Nanobody design against a Micromonospora DUF4232 domain-containing protein

The binder covers a surface formed by the target's N-terminal strand, several other strands and the adjoining loops, where hydrophobic side chains lie among arginines. The target is a DUF4232 domain-containing protein from Micromonospora, possibly just one domain of it, and the binder is a 126-residue nanobody. All structures and binding effects here are predicted by computation, and none is measured.

Target sequence: MRIILQNRGDQACWLQGYPGVDGLDRAGRTLAHAKRTPHGYLGGIRGDEPARVLLAPGELASALVEALAFRAGDGGACEPYASLLVTAPDETRSVRLRWSTDGCSALEVHPVVAGTTGRSG

Starting nanobody: EVQLVESGGGLVQPGGSLRLSCAASGRTSSIYIMAWFRQAPGQEREFVAGIFSIGGATLYADSVRGRFTNSRDNSKNTLYLQMNSLRAEDTAVYYCAASTRTGPFAEGSEDFFDYWGQGTLVTVSS

Structure prediction before any mutation:
């Protein structure tokens, strides 16, 4: 899943680091806090250090969220997260977003990068 | 409120092209993002393409990147999806969606969108 962020202001802004991401059940209870990892199976950044991302007005940044469709320990079935609670870097306000995939364990989030792919390079 | 009407669906051969239109009416100035979703038989609805009102920035699902182009004519409040190099797996009902919500958007999050069209069928078949 890609999280898309936009500079909706009229001045350039900086983003750096990771969105806050929690996996929630159907009742809205937190099941997991996403582990912050520089890269994973679907992408991320090439190195270990998140770079600053400069966004002009209207420009987009993105981050990838990944999870396993089975329990990490034994590979058994598990109930997918119902939703994610997402907080942009340097913000305190969160939004709840539906999780529509089979991901149910080992929740990870990768750094914010420029553009819409969640990958640098 | 916002109302959305899709058009342009039909039958097309593999490798062919088709252009979908979505006409928006009502309180269209409050729209933050417009998007196309699609649903093949027996499958969940999936995100295809989106366009932001601010700056006109676009985003695409990986399965359509390079083949589909999303665009918007603000003078007509109309969203277009130009579909090229069509494949059998592109067969689906295509839906136009709009949101007035601001904040982080997750690709594939249907709950972000409060306004939906009726859908238009695209069949890619020889």
């Amino acid at each position: 899943m890609r999280i898309i962020l936009q500079n909706r202001g009229d001045q350039a802004c900086w983003l750096q680091g990771y969105p806050g991401v929690d996996g929630l059940d159907r009742a809205g209870r937190t099941l997991a806090h996403a582990k912050r990892t520089p890269h994973g199976y679907l992408g991320g950044i090439r190195g270990d250090e998140p770079a600053r991302v400069l966004l002009a007005p209207g420009e987009l940044a993105s981050a990838l969220v990944e999870a396993l469709a089975f329990r990490a320990g034994d590979g058994g079935a598990c109930e997918p997260y119902a939703s994610l609670l997402v907080t942009a870097p340097d913000e305190t306000r969160s939004v709840r977003l539906r999780w529509s995939t089979d991901g149910c364990s080992a929740l990870e989030v990768h750094p914010v990068v420029a553009g819409t792919t969640g990958r640098s390079g | 409120e916002v109302q959305l009407v899709e058009s342009g669906g039909g039958l097309v051969q593999p490798g062919g092209s088709l252009r979908l239109s979505c006409a928006a009416s009502g309180r269209t100035s409050s729209i933050y993002i417009m998007a196309w979703f699609r649903q093949a038989p027996g499958q969940e609805r999936e995100f295809v393409a989106g366009i932001f009102s601010i700056g006109g920035a676009t985003l695409y699902a990986d399965s359509v990147r390079g083949r589909f182009t999303n665009s918007r004519d603000n003078s007509k409040n109309t969203l277009y999806l130009q579909m090229n190099s069509l494949r059998a797996e592109d067969t689906a009902v295509y839906y136009c969606a709009a949101s007035t919500r601001t904040g982080p958007f997750a690709e594939g999050s249907e709950d972000f969108f409060d306004y939906w069209g009726q859908g238009t069928l695209v069949t890619v078949s020889s």

Numbering runs sequentially along each chain and follows no antibody scheme. Every replacement is in the nanobody, and each round is compared with the reference, the best design up to that point.

Round 1. F105L+S109A, both in CDR3, leaves predicted affinity about the same. Phe105 lies against target Ile4 and forms a main-chain hydrogen bond with it; leucine keeps the bond but loses the packing. Alanine gives up Ser109's hydrogen bond to the backbone of target Arg98. Neither side chain seems essential in this setting, and the starting design remains the reference.

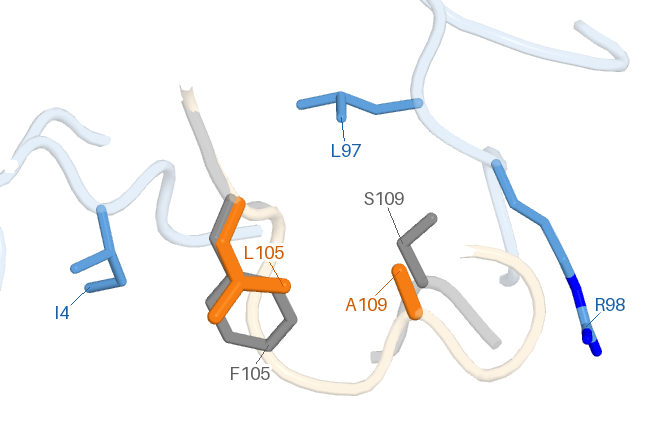
F105L+S109A beside target Ile4, Leu97 and Arg98, with old side chains in gray, new ones in orange and target residues in blue. Dashes in these pictures mark polar contacts in a single prediction; a bond that most other predictions lack is treated as absent in the text.

Round 2. With F52E in CDR2, computed binding goes down sharply. Phe52 rests on target Ile4, Gln6 and Leu60, whereas the variant yields no reliable model of the complex. A carboxylate is probably a poor substitute for a ring on this largely nonpolar patch, which offers little in return for stripping away its water.

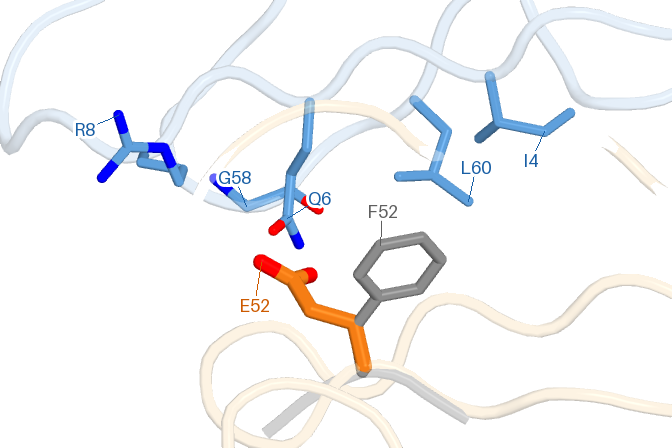
F52E, overlaid on the earlier design's pose, with target Ile4, Gln6 and Leu60.

Round 3. I54S, also in CDR2, is expected to reduce affinity greatly. Ile54 contacts target Gln6 and Arg8, and its backbone hydrogen-bonds to Gln6. With serine, the nanobody cannot be placed with confidence. Serine could in principle make the same backbone bond, so the likely loss is the branched hydrophobic side chain.

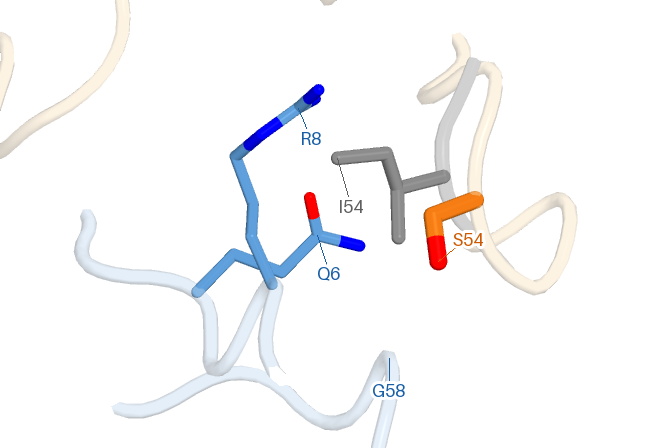
I54S near target Gln6, Arg8 and Gly58.

Round 4. E107D in CDR3 makes little difference to computed binding. The shorter acid keeps Glu107's salt bridge with target Arg2 but loses the main-chain hydrogen bond to it. Elsewhere, nanobody Asp62 gives up its own salt bridge with Arg2, and the backbone of Gly108 gains a bond to target Ser100. Either acid appears to serve, and the reference keeps glutamate.

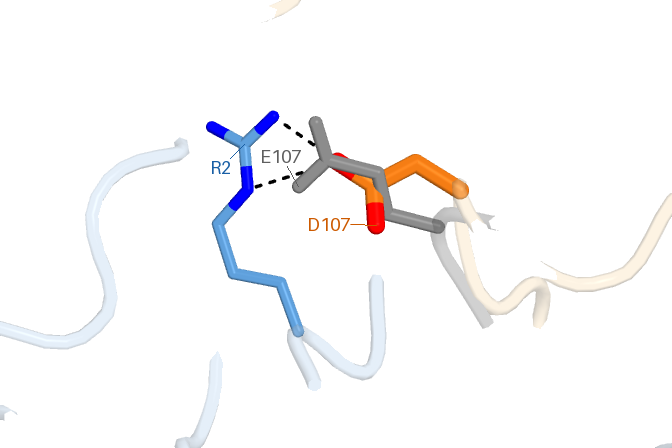
E107D next to target Arg2.

Round 5. Predicted affinity holds steady with F52Y. Tyrosine covers target Ile4, Gln6 and Leu60 just as phenylalanine does, suggesting that the ring matters and the hydroxyl adds little. A salt bridge appears between framework Glu44 and target Arg98 without evident benefit, and the replacement is not retained.

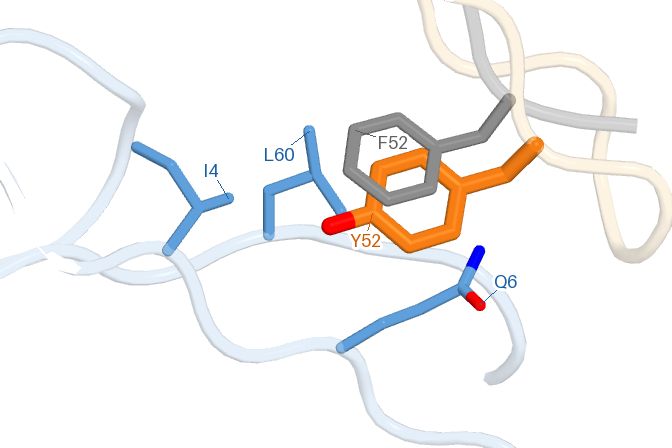
F52Y with target Ile4, Gln6 and Leu60.

Round 6. A106L in CDR3 increases predicted affinity. Alanine reaches only target Met1 and Leu97, while leucine also reaches Ile3 and Leu84. The larger side chain plausibly fills a hydrophobic hollow that a methyl group leaves partly empty. This variant becomes the reference.

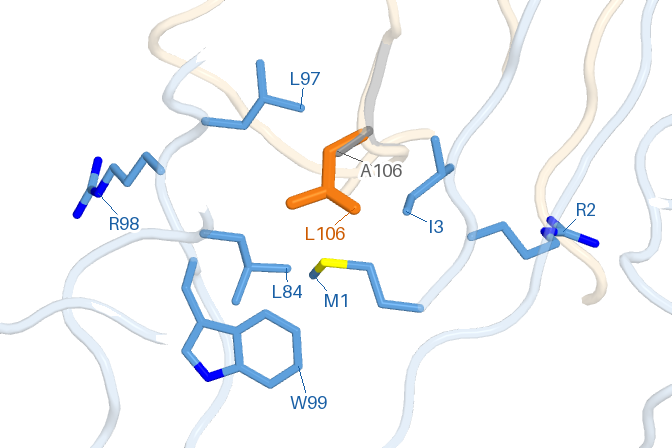
A106L among target Met1, Ile3, Leu84 and Leu97.

Round 7. On introducing E107R, predicted affinity decreases steeply. Glu107 engages target Arg2 through packing, a salt bridge and a main-chain hydrogen bond, and the arginine variant has no dependable binding mode. Repulsion between two positive charges is the likely cause, consistent with the tolerance of aspartate.

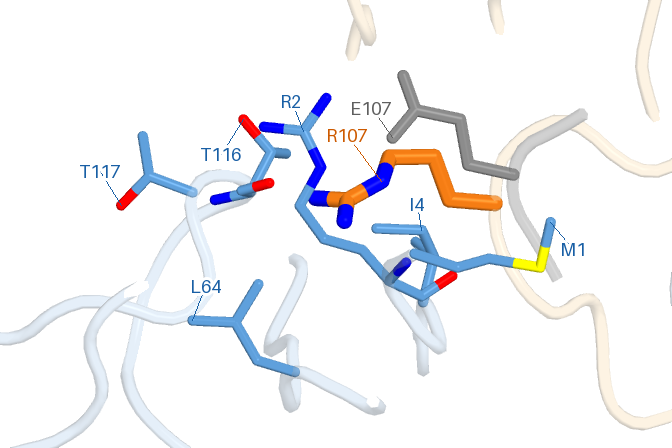
E107R, superimposed on the earlier design's pose, near target Met1, Arg2 and Ile4.

Round 8. S109Y lowers computed binding. In the current reference, Ser109 only grazes target Arg98. Tyrosine lies against Leu97 and Arg98 and hydrogen-bonds to the Arg98 backbone, but nanobody Leu106 loses touch with target Leu84. The ring may win its contacts at the cost of unsettling the loop's hydrophobic packing.

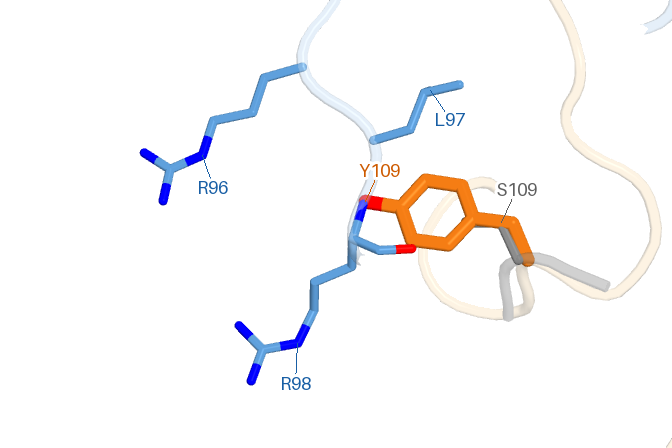
S109Y alongside target Arg96, Leu97 and Arg98.

Round 9. F52W is expected to enhance affinity. Tryptophan meets the same target residues as phenylalanine, Ile4, Gln6 and Leu60, and its broader ring may cover them more fully. Nanobody Asp111 also gains a hydrogen bond to the backbone of target Arg98, while the Asp62 salt bridge with target Arg2 and the Leu106 contact with target Ile3 disappear. The reference now carries Trp52 and Leu106.

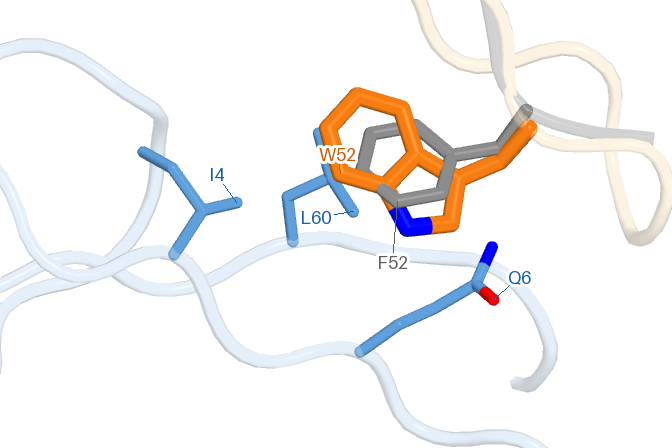
F52W against target Ile4, Gln6 and Leu60.

Round 10. Computed binding drops far below the reference with S109K. Serine's hydrogen bond to the backbone of target Arg98 gives way to lysine contacts with target Met1 and a bond to Ser100. Nanobody Leu106 regains target Ile3, and Asp111 forms a salt bridge with Arg98. These contacts do not account for so large a loss, though a long, positive side chain may be unwelcome near the target's arginines.

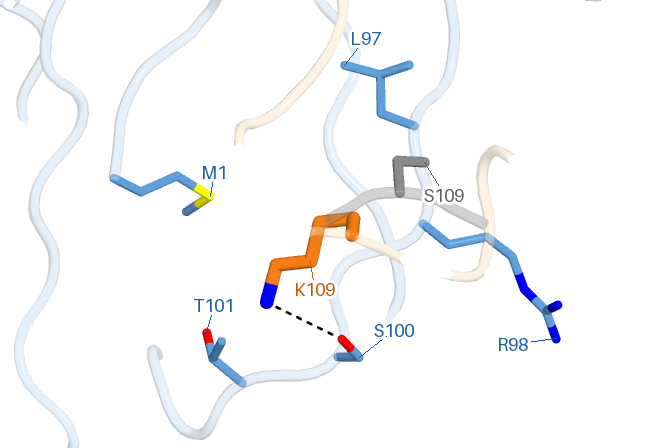
S109K with target Met1, Arg98 and Ser100.

Round 11. Y32F in CDR1 has no clear effect on predicted affinity. Removing the hydroxyl removes a hydrogen bond to target Gln6, but the ring stays against Arg8. That bond is apparently worth little, perhaps because water can satisfy the same groups. Tyr32 stays in the reference.

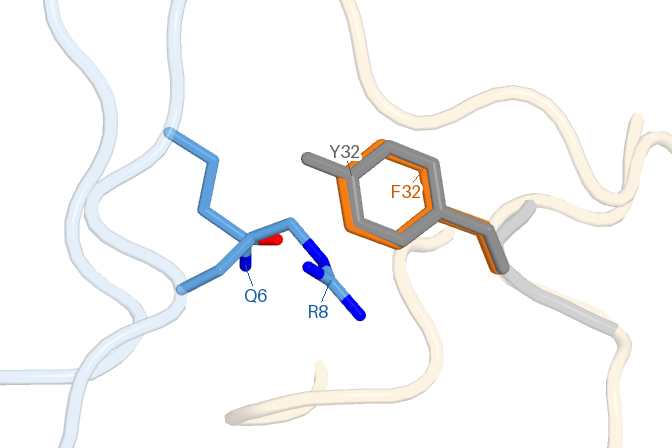
Y32F beside target Gln6 and Arg8.

Round 12. P104W in CDR3 causes a large decrease in predicted affinity. Proline nestles against target Leu5, Val86 and Val95. Tryptophan loses Val95 and spreads onto Ile3, Ile4, Pro19 and Ala88, while nanobody Leu106 picks up target Ile3 and Trp99. However, the hydrogen bonds from nanobody Tyr32 to Gln6, and from Ser109 and Asp111 to Arg98, all vanish. The bulky ring probably displaces a loop that proline helps to shape.

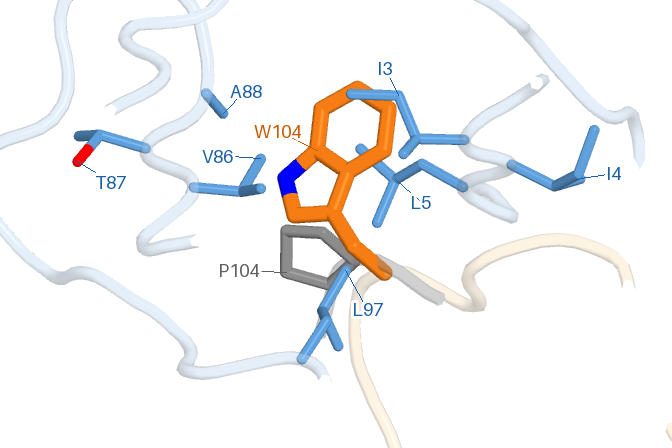
P104W among target Ile3, Ile4, Leu5, Val86 and Ala88.

Round 13. With G108H+D111N in CDR3, computed binding goes up. Gly108 merely brushes target Ser100, whereas histidine leans on Met1. Asn111 keeps aspartate's contacts with target Leu97 and Arg98, including the hydrogen bond to the Arg98 backbone, and adds one to the Arg96 backbone. An amide suits this role because it can both donate and accept. Framework Glu44 also forms a salt bridge with Arg98. Neither replacement is tested alone, so the gain belongs to the pair, and both enter the reference.

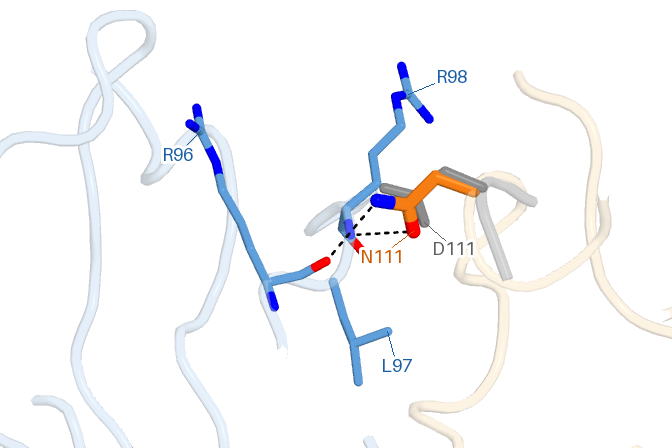
D111N with target Arg96, Leu97 and Arg98.

Round 14. E107G+S109G is expected to reduce affinity severely. The pair removes the acid facing target Arg2 and the hydroxyl bonded to the Arg98 backbone, and no credible complex emerges. Losing the salt bridge is a plausible cause, but two glycines could also loosen CDR3, and the effects cannot be separated.

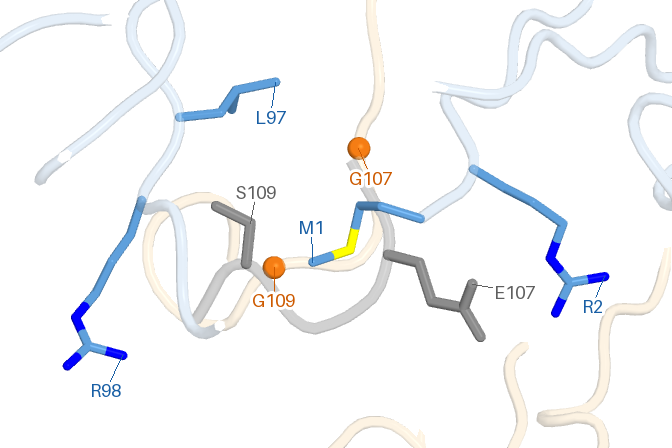
E107G+S109G, placed on the earlier design's pose, with target Met1, Arg2, Leu97 and Arg98.

Round 15. L106A sends computed binding down markedly. Leu106 sits against target Met1, Leu84 and Leu97, and the return to alanine leaves the binding mode uncertain. This supports a role for hydrophobic filling. Since the starting design does adopt a pose with alanine, the later replacements may depend on the leucine.

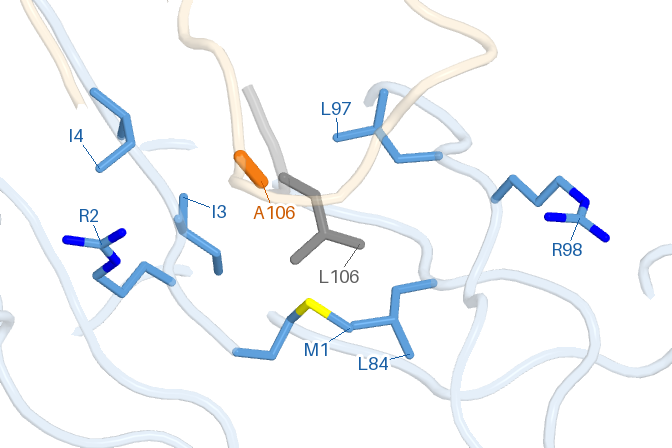
L106A, overlaid on the earlier design's pose, among target Met1, Ile3, Leu84 and Leu97.

The best design is the reference from round 13, carrying F52W+A106L+G108H+D111N. Its modelled interface is confident, and its predicted affinity is far above that of the start.

Final nanobody: EVQLVESGGGLVQPGGSLRLSCAASGRTSSIYIMAWFRQAPGQEREFVAGIWSIGGATLYADSVRGRFTNSRDNSKNTLYLQMNSLRAEDTAVYYCAASTRTGPFLEHSENFFDYWGQGTLVTVSS

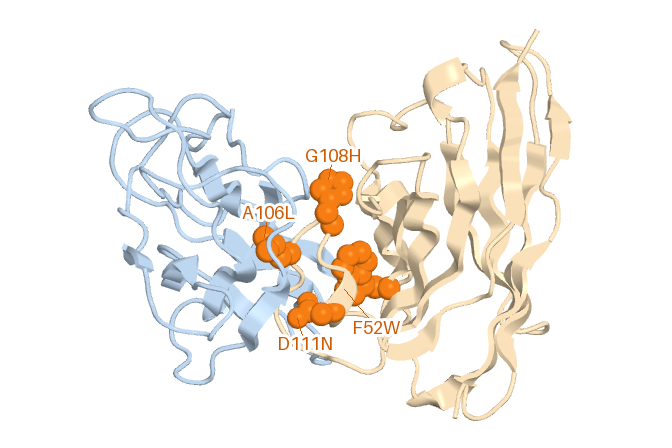
The whole final complex, with the target in pale blue, the nanobody in pale orange and side chains that differ from the start as orange spheres.

The predictions favor a CDR3 that pairs its backbone with the target's N-terminal strand at Arg2 and Ile4, supported by hydrophobic side chains. Nanobody position 106 prefers leucine to alanine against target Met1, Leu84 and Leu97, while compact Pro104 suits Leu5, Val86 and Val95. Position 107 wants an acid opposite target Arg2. In CDR2, position 52 wants an aromatic ring over target Ile4, Gln6 and Leu60, with tryptophan the best tried, and Ile54 is worth keeping beside Gln6 and Arg8. His108 and Asn111 are favored together, the first against target Met1 and the second along the backbone of Arg96 and Arg98. Position 109 does best with a small side chain such as serine.

The predictions argue against an acid at 52, serine at 54, tryptophan at 104, arginine at 107, tyrosine or lysine at 109, and glycines at both 107 and 109. Extra contacts are a poor guide on this surface, as several larger side chains touch more of the target yet lower computed binding.